Edits to a minibinder against a gammaproteobacterial SH3 domain-containing protein

The target is an SH3 domain-containing protein from Gammaproteobacteria.

Target sequence: MNKIVLLLALCFTGFAHSAADSPGNYFASADSLKELLAPAANAAVTNTIYKGQSVEVFEVKNGWARVSKYYDGAIEGTSGQVARWVSAQYLSDEKPTPASVAVDNKLEQAIKGSDDFSKYRPGLVKGSQELISSGKCTLADFTEMGGWMRSVNHKPKPVYFTYCGGMKLSNKIYLNVQTTEIFK

Starting minibinder sequence: MSLLDKEVTFEEAEKMFKTLIKSEGLSPSSYSSAQAEFLRVMDAAYKDKPTFSLREALSVFELLYPEVRKLQ

Modelled complex:
Amino acid sequence: MNKIVLLLALCFTGFAHSAADSPGNYFASADSLKELLAPAANAAVTNTIYKGQSVEVFEVKNGWARVSKYYDGAIEGTSGQVARWVSAQYLSDEKPTPASVAVDNKLEQAIKGSDDFSKYRPGLVKGSQELISSGKCTLADFTEMGGWMRSVNHKPKPVYFTYCGGMKLSNKIYLNVQTTEIFK
Amino acid sequence: MSLLDKEVTFEEAEKMFKTLIKSEGLSPSSYSSAQAEFLRVMDAAYKDKPTFSLREALSVFELLYPEVRKLQ
Repeated sequence: MNKIVLLLALCFTGFAHSAADSPGNYFASADSLKELLAPAANAAVTNTIYKGQSVEVFEVKNGWARVSKYYDGAIEGTSGQVARWVSAQYLSDEKPTPASVAVDNKLEQAIKGSDDFSKYRPGLVKGSQELISSGKCTLADFTEMGGWMRSVNHKPKPVYFTYCGGMKLSNKIYLNVQTTEIFK
Repeated sequence: MSLLDKEVTFEEAEKMFKTLIKSEGLSPSSYSSAQAEFLRVMDAAYKDKPTFSLREALSVFELLYPEVRKLQ
């Protein structure tokens, strides 16, 4: 009597970059990252950590990473036990290099003239980074143009446009800064 | 200084518009209609401003581009 246990090894589809999904040591990958007193977007903020800062993750829960032990909430002006939580999608197991930080800083300087930059900085930076990594744009393209313009035609959606590789209509690119969707 | 922050004259904005739409392969009459509409909108929006930027001119072009495509 043969019992064949077929391990259905689901193919690992490859993870180019993953949010923190397990306990371990990570680095903040966003320029600034709020630490919250609970694993919820509307929880009280207790601290801020910055890109490249190392953190220990004790657990991951519903997209939130716990980055401290539990402690007395009276220290934070509340009751019960609390801990510090960050959005796991902004943690990386890769330590940023000085060269990668210098490139990121230059990109932010190149696009700081974008319409609504202070309001939509994370989406504008992320969309620009994706265009550079895919080879559709270069850092020099953003430096020359100076950033993104608000598209009136796509209002009320927060859609912005720019040109990469010169001001030709075929070089126009749209970005939704909330979804980071890139389209032509 | 980036291109978006560059101050431009009405004539420079018109030249920018002509350059951008030339690649669309419009007929002469469709080209003239598109140019007239761009000038009309630019005049209505900016006639009372002492200067305007390439950002502002490109924003008007982007607004009008769906209508320009219909002339093909």

All structures and changes in binding described here are computed predictions, not laboratory measurements.

The first step, L3F+L58A on the binder, gives a large predicted loss of binding. In the starting design, loop residue L3 lies against the target's E144 and M145 and makes a main-chain hydrogen bond with E144, while L58, in helix 3, rests on the target's M149, Y163 and M167. The variant cannot be placed reliably on the target. Alanine probably leaves a hole over that hydrophobic patch, though the bulkier ring at position 3 could also be responsible. The starting sequence remains the working design.

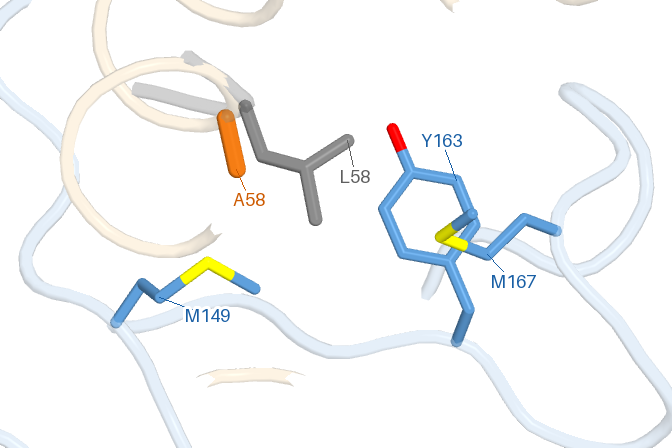
L58A near target residues M149, Y163 and M167, with the variant laid onto the earlier design's pose, the old side chain in gray, the new one in orange and the target's residues in blue. Throughout, dashed lines are the polar contacts of just the one model drawn; the description keeps to bonds found in a majority of the models.

With R55I+L63W, both in helix 3, computed binding goes down sharply. R55 normally forms a salt bridge with the target's D115 and a hydrogen bond to the backbone of G113, and L63 touches the target's V152 while its backbone bonds to N153. Isoleucine cannot supply the arginine's polar contacts, and tryptophan needs much more room than leucine. No dependable complex emerges, and this step alone cannot separate the two effects.

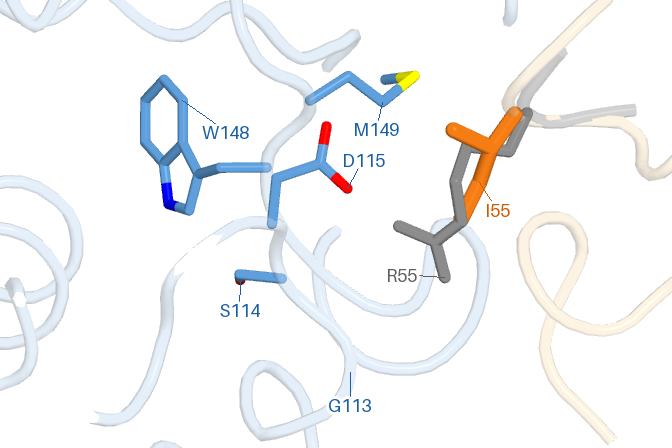
R55I beside target residues G113, D115 and M149.

R55I by itself is also predicted to diminish binding greatly, again leaving the binder without a well-defined position. Replacing the arginine is therefore enough to produce a loss like the previous one, and the effect of L63W stays unknown. The likely reason is that reaching the target's D115 carboxylate and G113 carbonyl takes a long, positively charged hydrogen-bond donor.

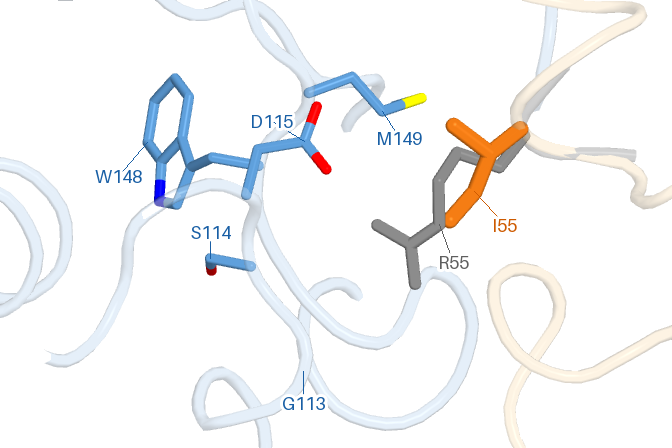
R55I with target residues G113, S114, D115, W148 and M149.

Next comes L4D+L54I, a large predicted loss. Loop residue L4 pairs its backbone with that of the target's M145 and lies over M145, G147 and M149, and L54 in helix 3 leans on the target's M167. The variant's own contacts are too uncertain to read. A carboxylate between methionines should be costly to strip of water, but a β-branched residue at position 54 may fit poorly too.

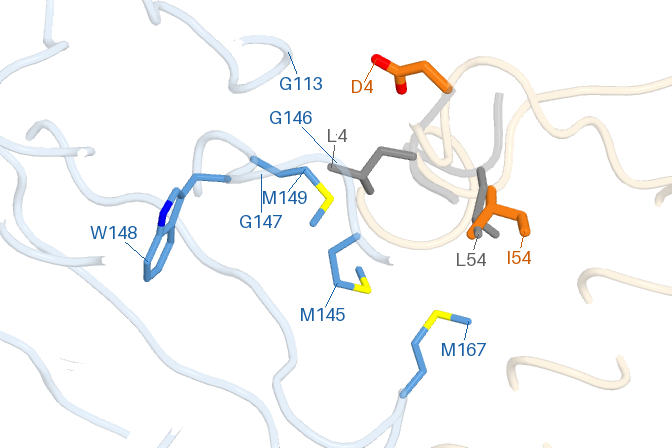
L4D+L54I among target residues M145, G147, M149 and M167.

L58I lowers computed binding, plainly though less drastically. The isoleucine still reaches the target's M149 and M167 but trades Y163 for F161. Elsewhere, the binder's L54 leaves M167 and L63 loses its backbone bond to N153, while the binder's M16 picks up M167 and E62 gains a salt bridge to the target's K172. Since the two side chains are equal in size and similarly greasy, the result suggests that shape matters here, with branching near the backbone shifting how the helix sits.

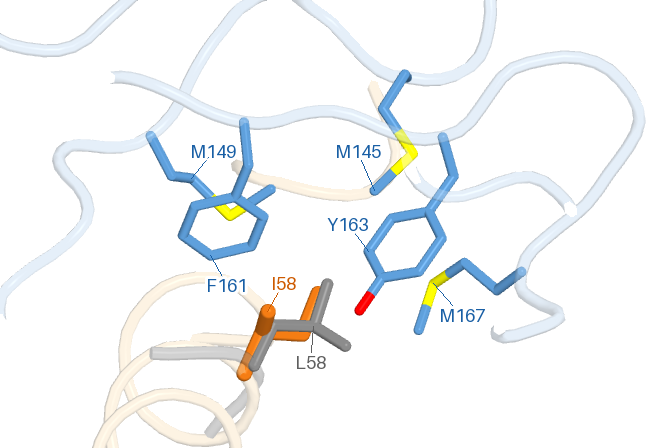
L58I against target residues M149, F161, Y163 and M167.

The pair L20M+E62F is predicted to bind far more weakly. In the working design, L20 in helix 1 contacts the target's M167 and K168. E62 in helix 3 hydrogen-bonds to the target's S151 and Y174, lies along F161 and bonds to N153 through its backbone. Phenylalanine cannot take over the bonds to those hydroxyls, which may be why no trustworthy arrangement is found, although the methionine's share is unresolved.

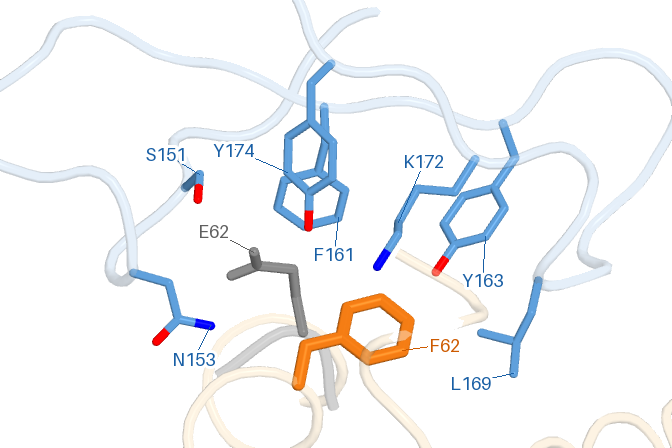
E62F, with the variant laid onto the earlier design's pose, near target residues S151, N153, F161 and Y174.

E24D leaves computed binding essentially unchanged. This loop residue touches the target's L169 at either length. The binder's L20 gains a contact with L169, and its S23 now meets the target's K168 and bonds to the backbone of L169, but these additions bring no clear predicted benefit. The edit is not carried forward.

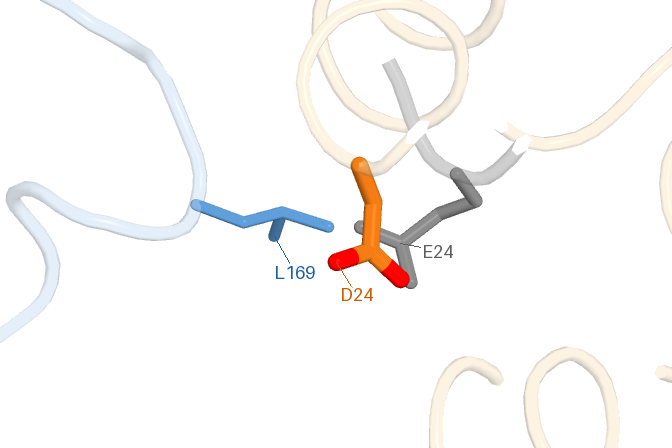
E24D next to target residue L169.

For E24R+Y65P, the outcome is a large predicted loss. Both original residues lie against the target's L169, and the variant has no reliably modelled binding position. Proline removes the aromatic ring and a backbone hydrogen-bond donor, so it may distort this end of helix 3. The charge reversal at position 24 could contribute as well.

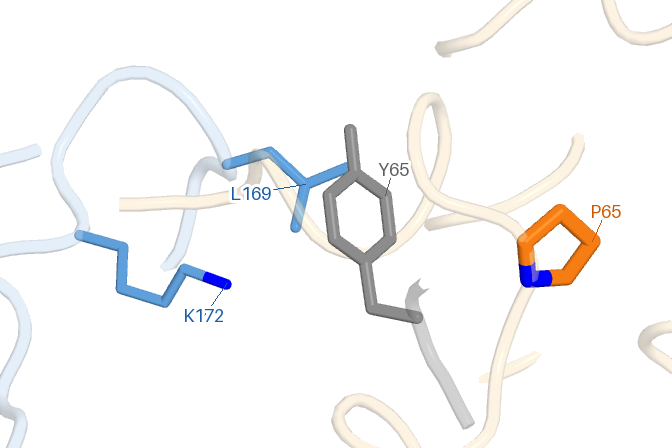
Y65P, with the variant laid onto the earlier design's pose, beside target residues L169 and K172.

S59T is predicted to boost binding, and the variant becomes the working design. The serine, in helix 3, only grazes the target's M149 and F161. Threonine also touches lightly, but extends to R150 and V152, and the binder's E62 gains a hydrogen bond to the backbone of V152. The extra methyl group plausibly fills a little space and settles the helix against this target loop.

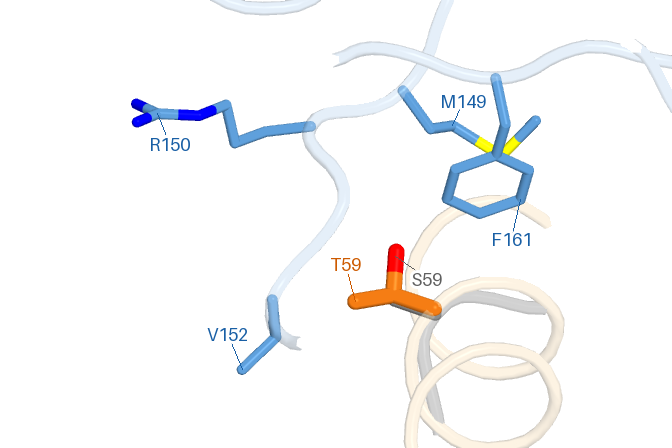
S59T with target residues M149, R150, V152 and F161.

On this new background, F61Q sends computed binding down steeply. The phenylalanine in helix 3 sits against the target's L169, whereas glutamine finds no stable partner. The effects spread: the binder's L3 and L4 lose their main-chain bonds to the target's E144 and M145, and L54 comes off M167. New contacts from L4 to the target's G146 and from L20 to L169 do not compensate. The ring seems to help seat the whole binder.

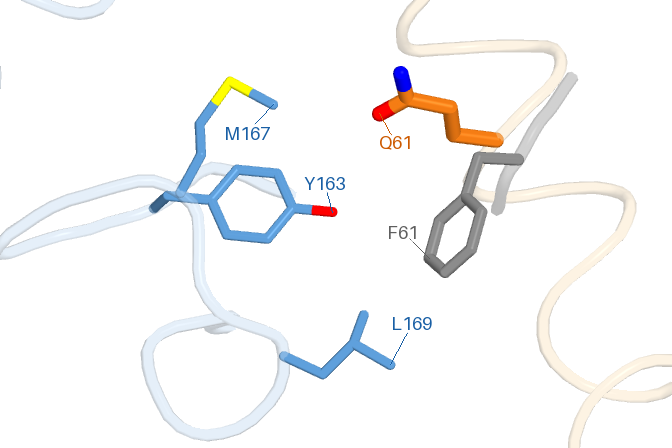
F61Q near target residues Y163, M167 and L169.

L58Q+F61Y brings a large predicted loss. L58 covers the target's M149 and M167 in the working design, and F61 covers L169. Both edits introduce polar groups at these hydrophobic contacts, and the resulting complex is too uncertain to inspect. Burying an unpaired amide or hydroxyl would explain it, but whether tyrosine alone is tolerated remains open.

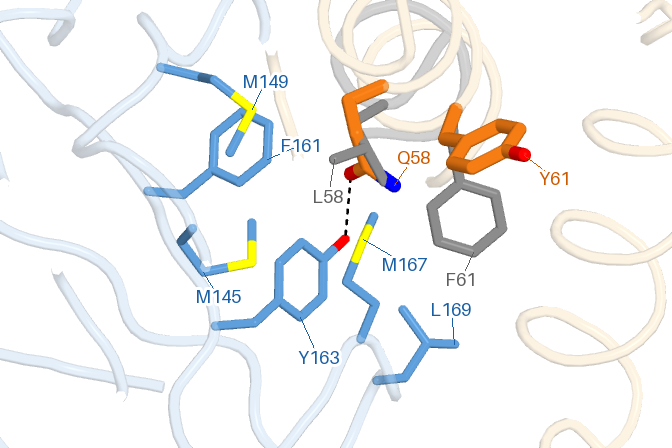
L58Q+F61Y among target residues M149, Y163, M167 and L169.

With I21V+L63A, computed binding goes up, and both edits enter the working design. Position 21, in helix 1, just brushes the target's L169 before and after. A63 keeps the leucine's contact with the target's V152, though not its backbone bond to N153. The additions appear next door, where the binder's L20 forms a main-chain hydrogen bond with L169 and E62 bonds to the backbone of N153. Smaller side chains may let these neighbours move closer, although neither edit can be credited alone.

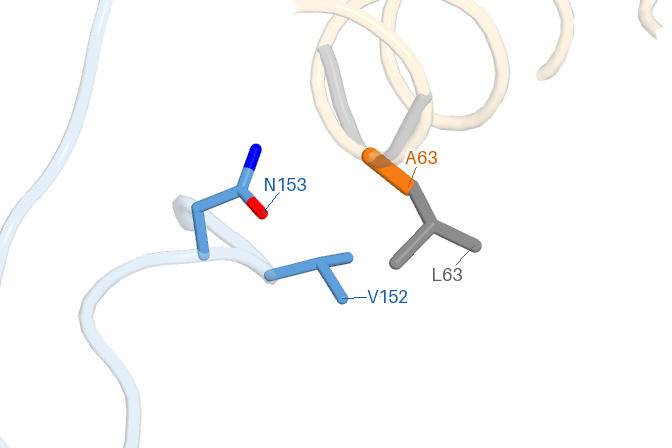
L63A beside target residues V152 and N153.

The L4V+Y65W variant is predicted to bind more tightly and is carried forward. V4 preserves the main-chain bond to the target's M145 and the contacts with M145 and M149, touching G146 in place of G147. W65 stays on the target's L169 but gives up the tyrosine's contact with K172. Meanwhile the binder's R55 comes to lie on M149, and L3 loses a main-chain bond to M145. These mixed changes do not clearly explain the gain or show which edit provides it.

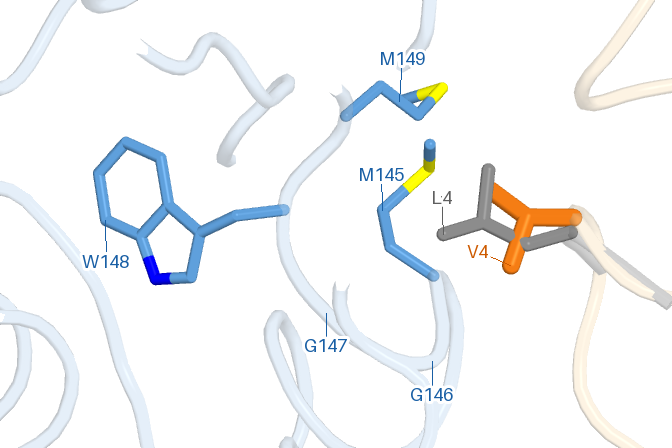
L4V with target residues M145, G146, G147 and M149.

E62D is predicted to diminish binding and is not kept. By now the glutamate hydrogen-bonds to the target's S151, N153 and Y174, and to the backbone of V152 and N153. Aspartate retains S151 and Y174 and adds a salt bridge with K172, but its side chain no longer bonds to V152 or N153. The binder's A63 also slips off V152 while gaining a backbone bond to N153. The charge is the same, so the glutamate's longer reach appears to be what counts.

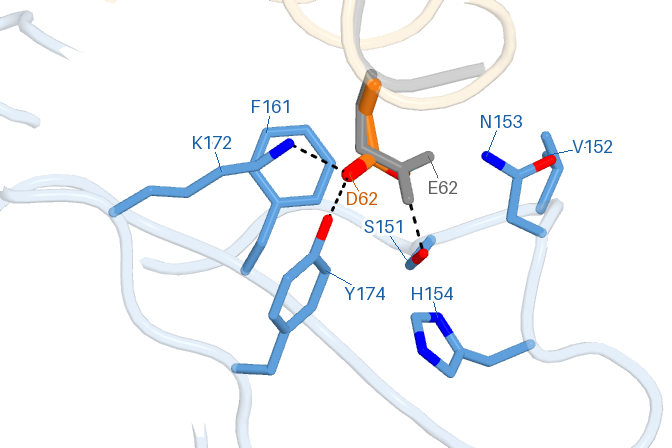
E62D among target residues S151, V152, N153, K172 and Y174.

Computed binding falls a long way with V4L+F61Q, so the working design stands. The restored leucine resumes its contacts with the target's M145, G147 and M149, the binder's L3 regains its main-chain bond to M145, and R55 leaves M149. Q61 loses the target's L169 and only skims Y163. Given its earlier effect alone, F61Q is the likelier main cause.

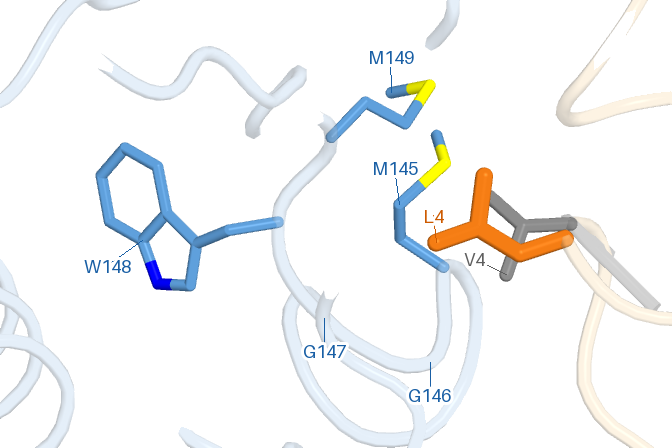
V4L near target residues M145, G146, G147 and M149.

The best design overall carries L4V+I21V+S59T+L63A+Y65W. It is predicted to bind far more tightly than the starting design, with a confidently modelled interface.

Final sequence: MSLVDKEVTFEEAEKMFKTLVKSEGLSPSSYSSAQAEFLRVMDAAYKDKPTFSLREALTVFEALWPEVRKLQ

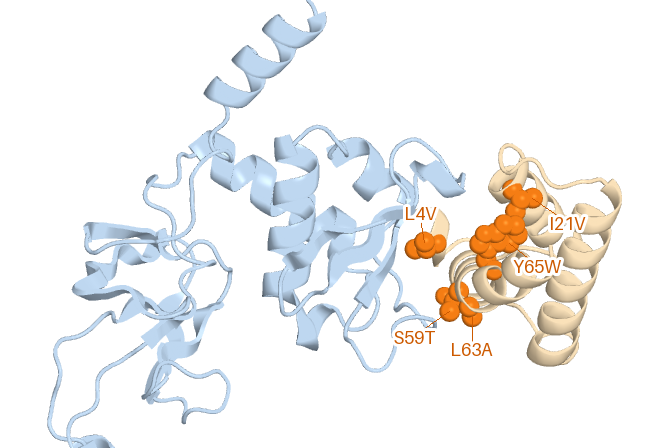
The whole final complex, with the target in pale blue, the binder in pale orange and the side chains that differ from the start as orange spheres.

Against this target, the predictions favor a helix with a hydrophobic centre and polar anchors on either side. The centre is best served by leucine at binder position 58, over the target's M149 and M167, and phenylalanine at 61, on L169, supported by the binder's L20, L54 and W65. The anchors are arginine at 55, for the target's D115 and G113, and glutamate at 62, long enough to reach S151, V152, N153 and Y174. Aliphatic residues at binder positions 3 and 4 add packing and backbone pairing along the target's E144 and M145.

Around that core, the predictions favor threonine at 59, valine at 21 together with alanine at 63, and valine at 4 together with tryptophan at 65, while position 24 accepts either acidic residue. They argue against swapping the arginine at 55 for a hydrophobic residue, β-branching at 58, glutamine at 61 and shortening the acid at 62. On the weaker evidence of paired edits, they also disfavor a charge at 4, a small or polar residue at 58, an aromatic ring at 62 and proline at 65.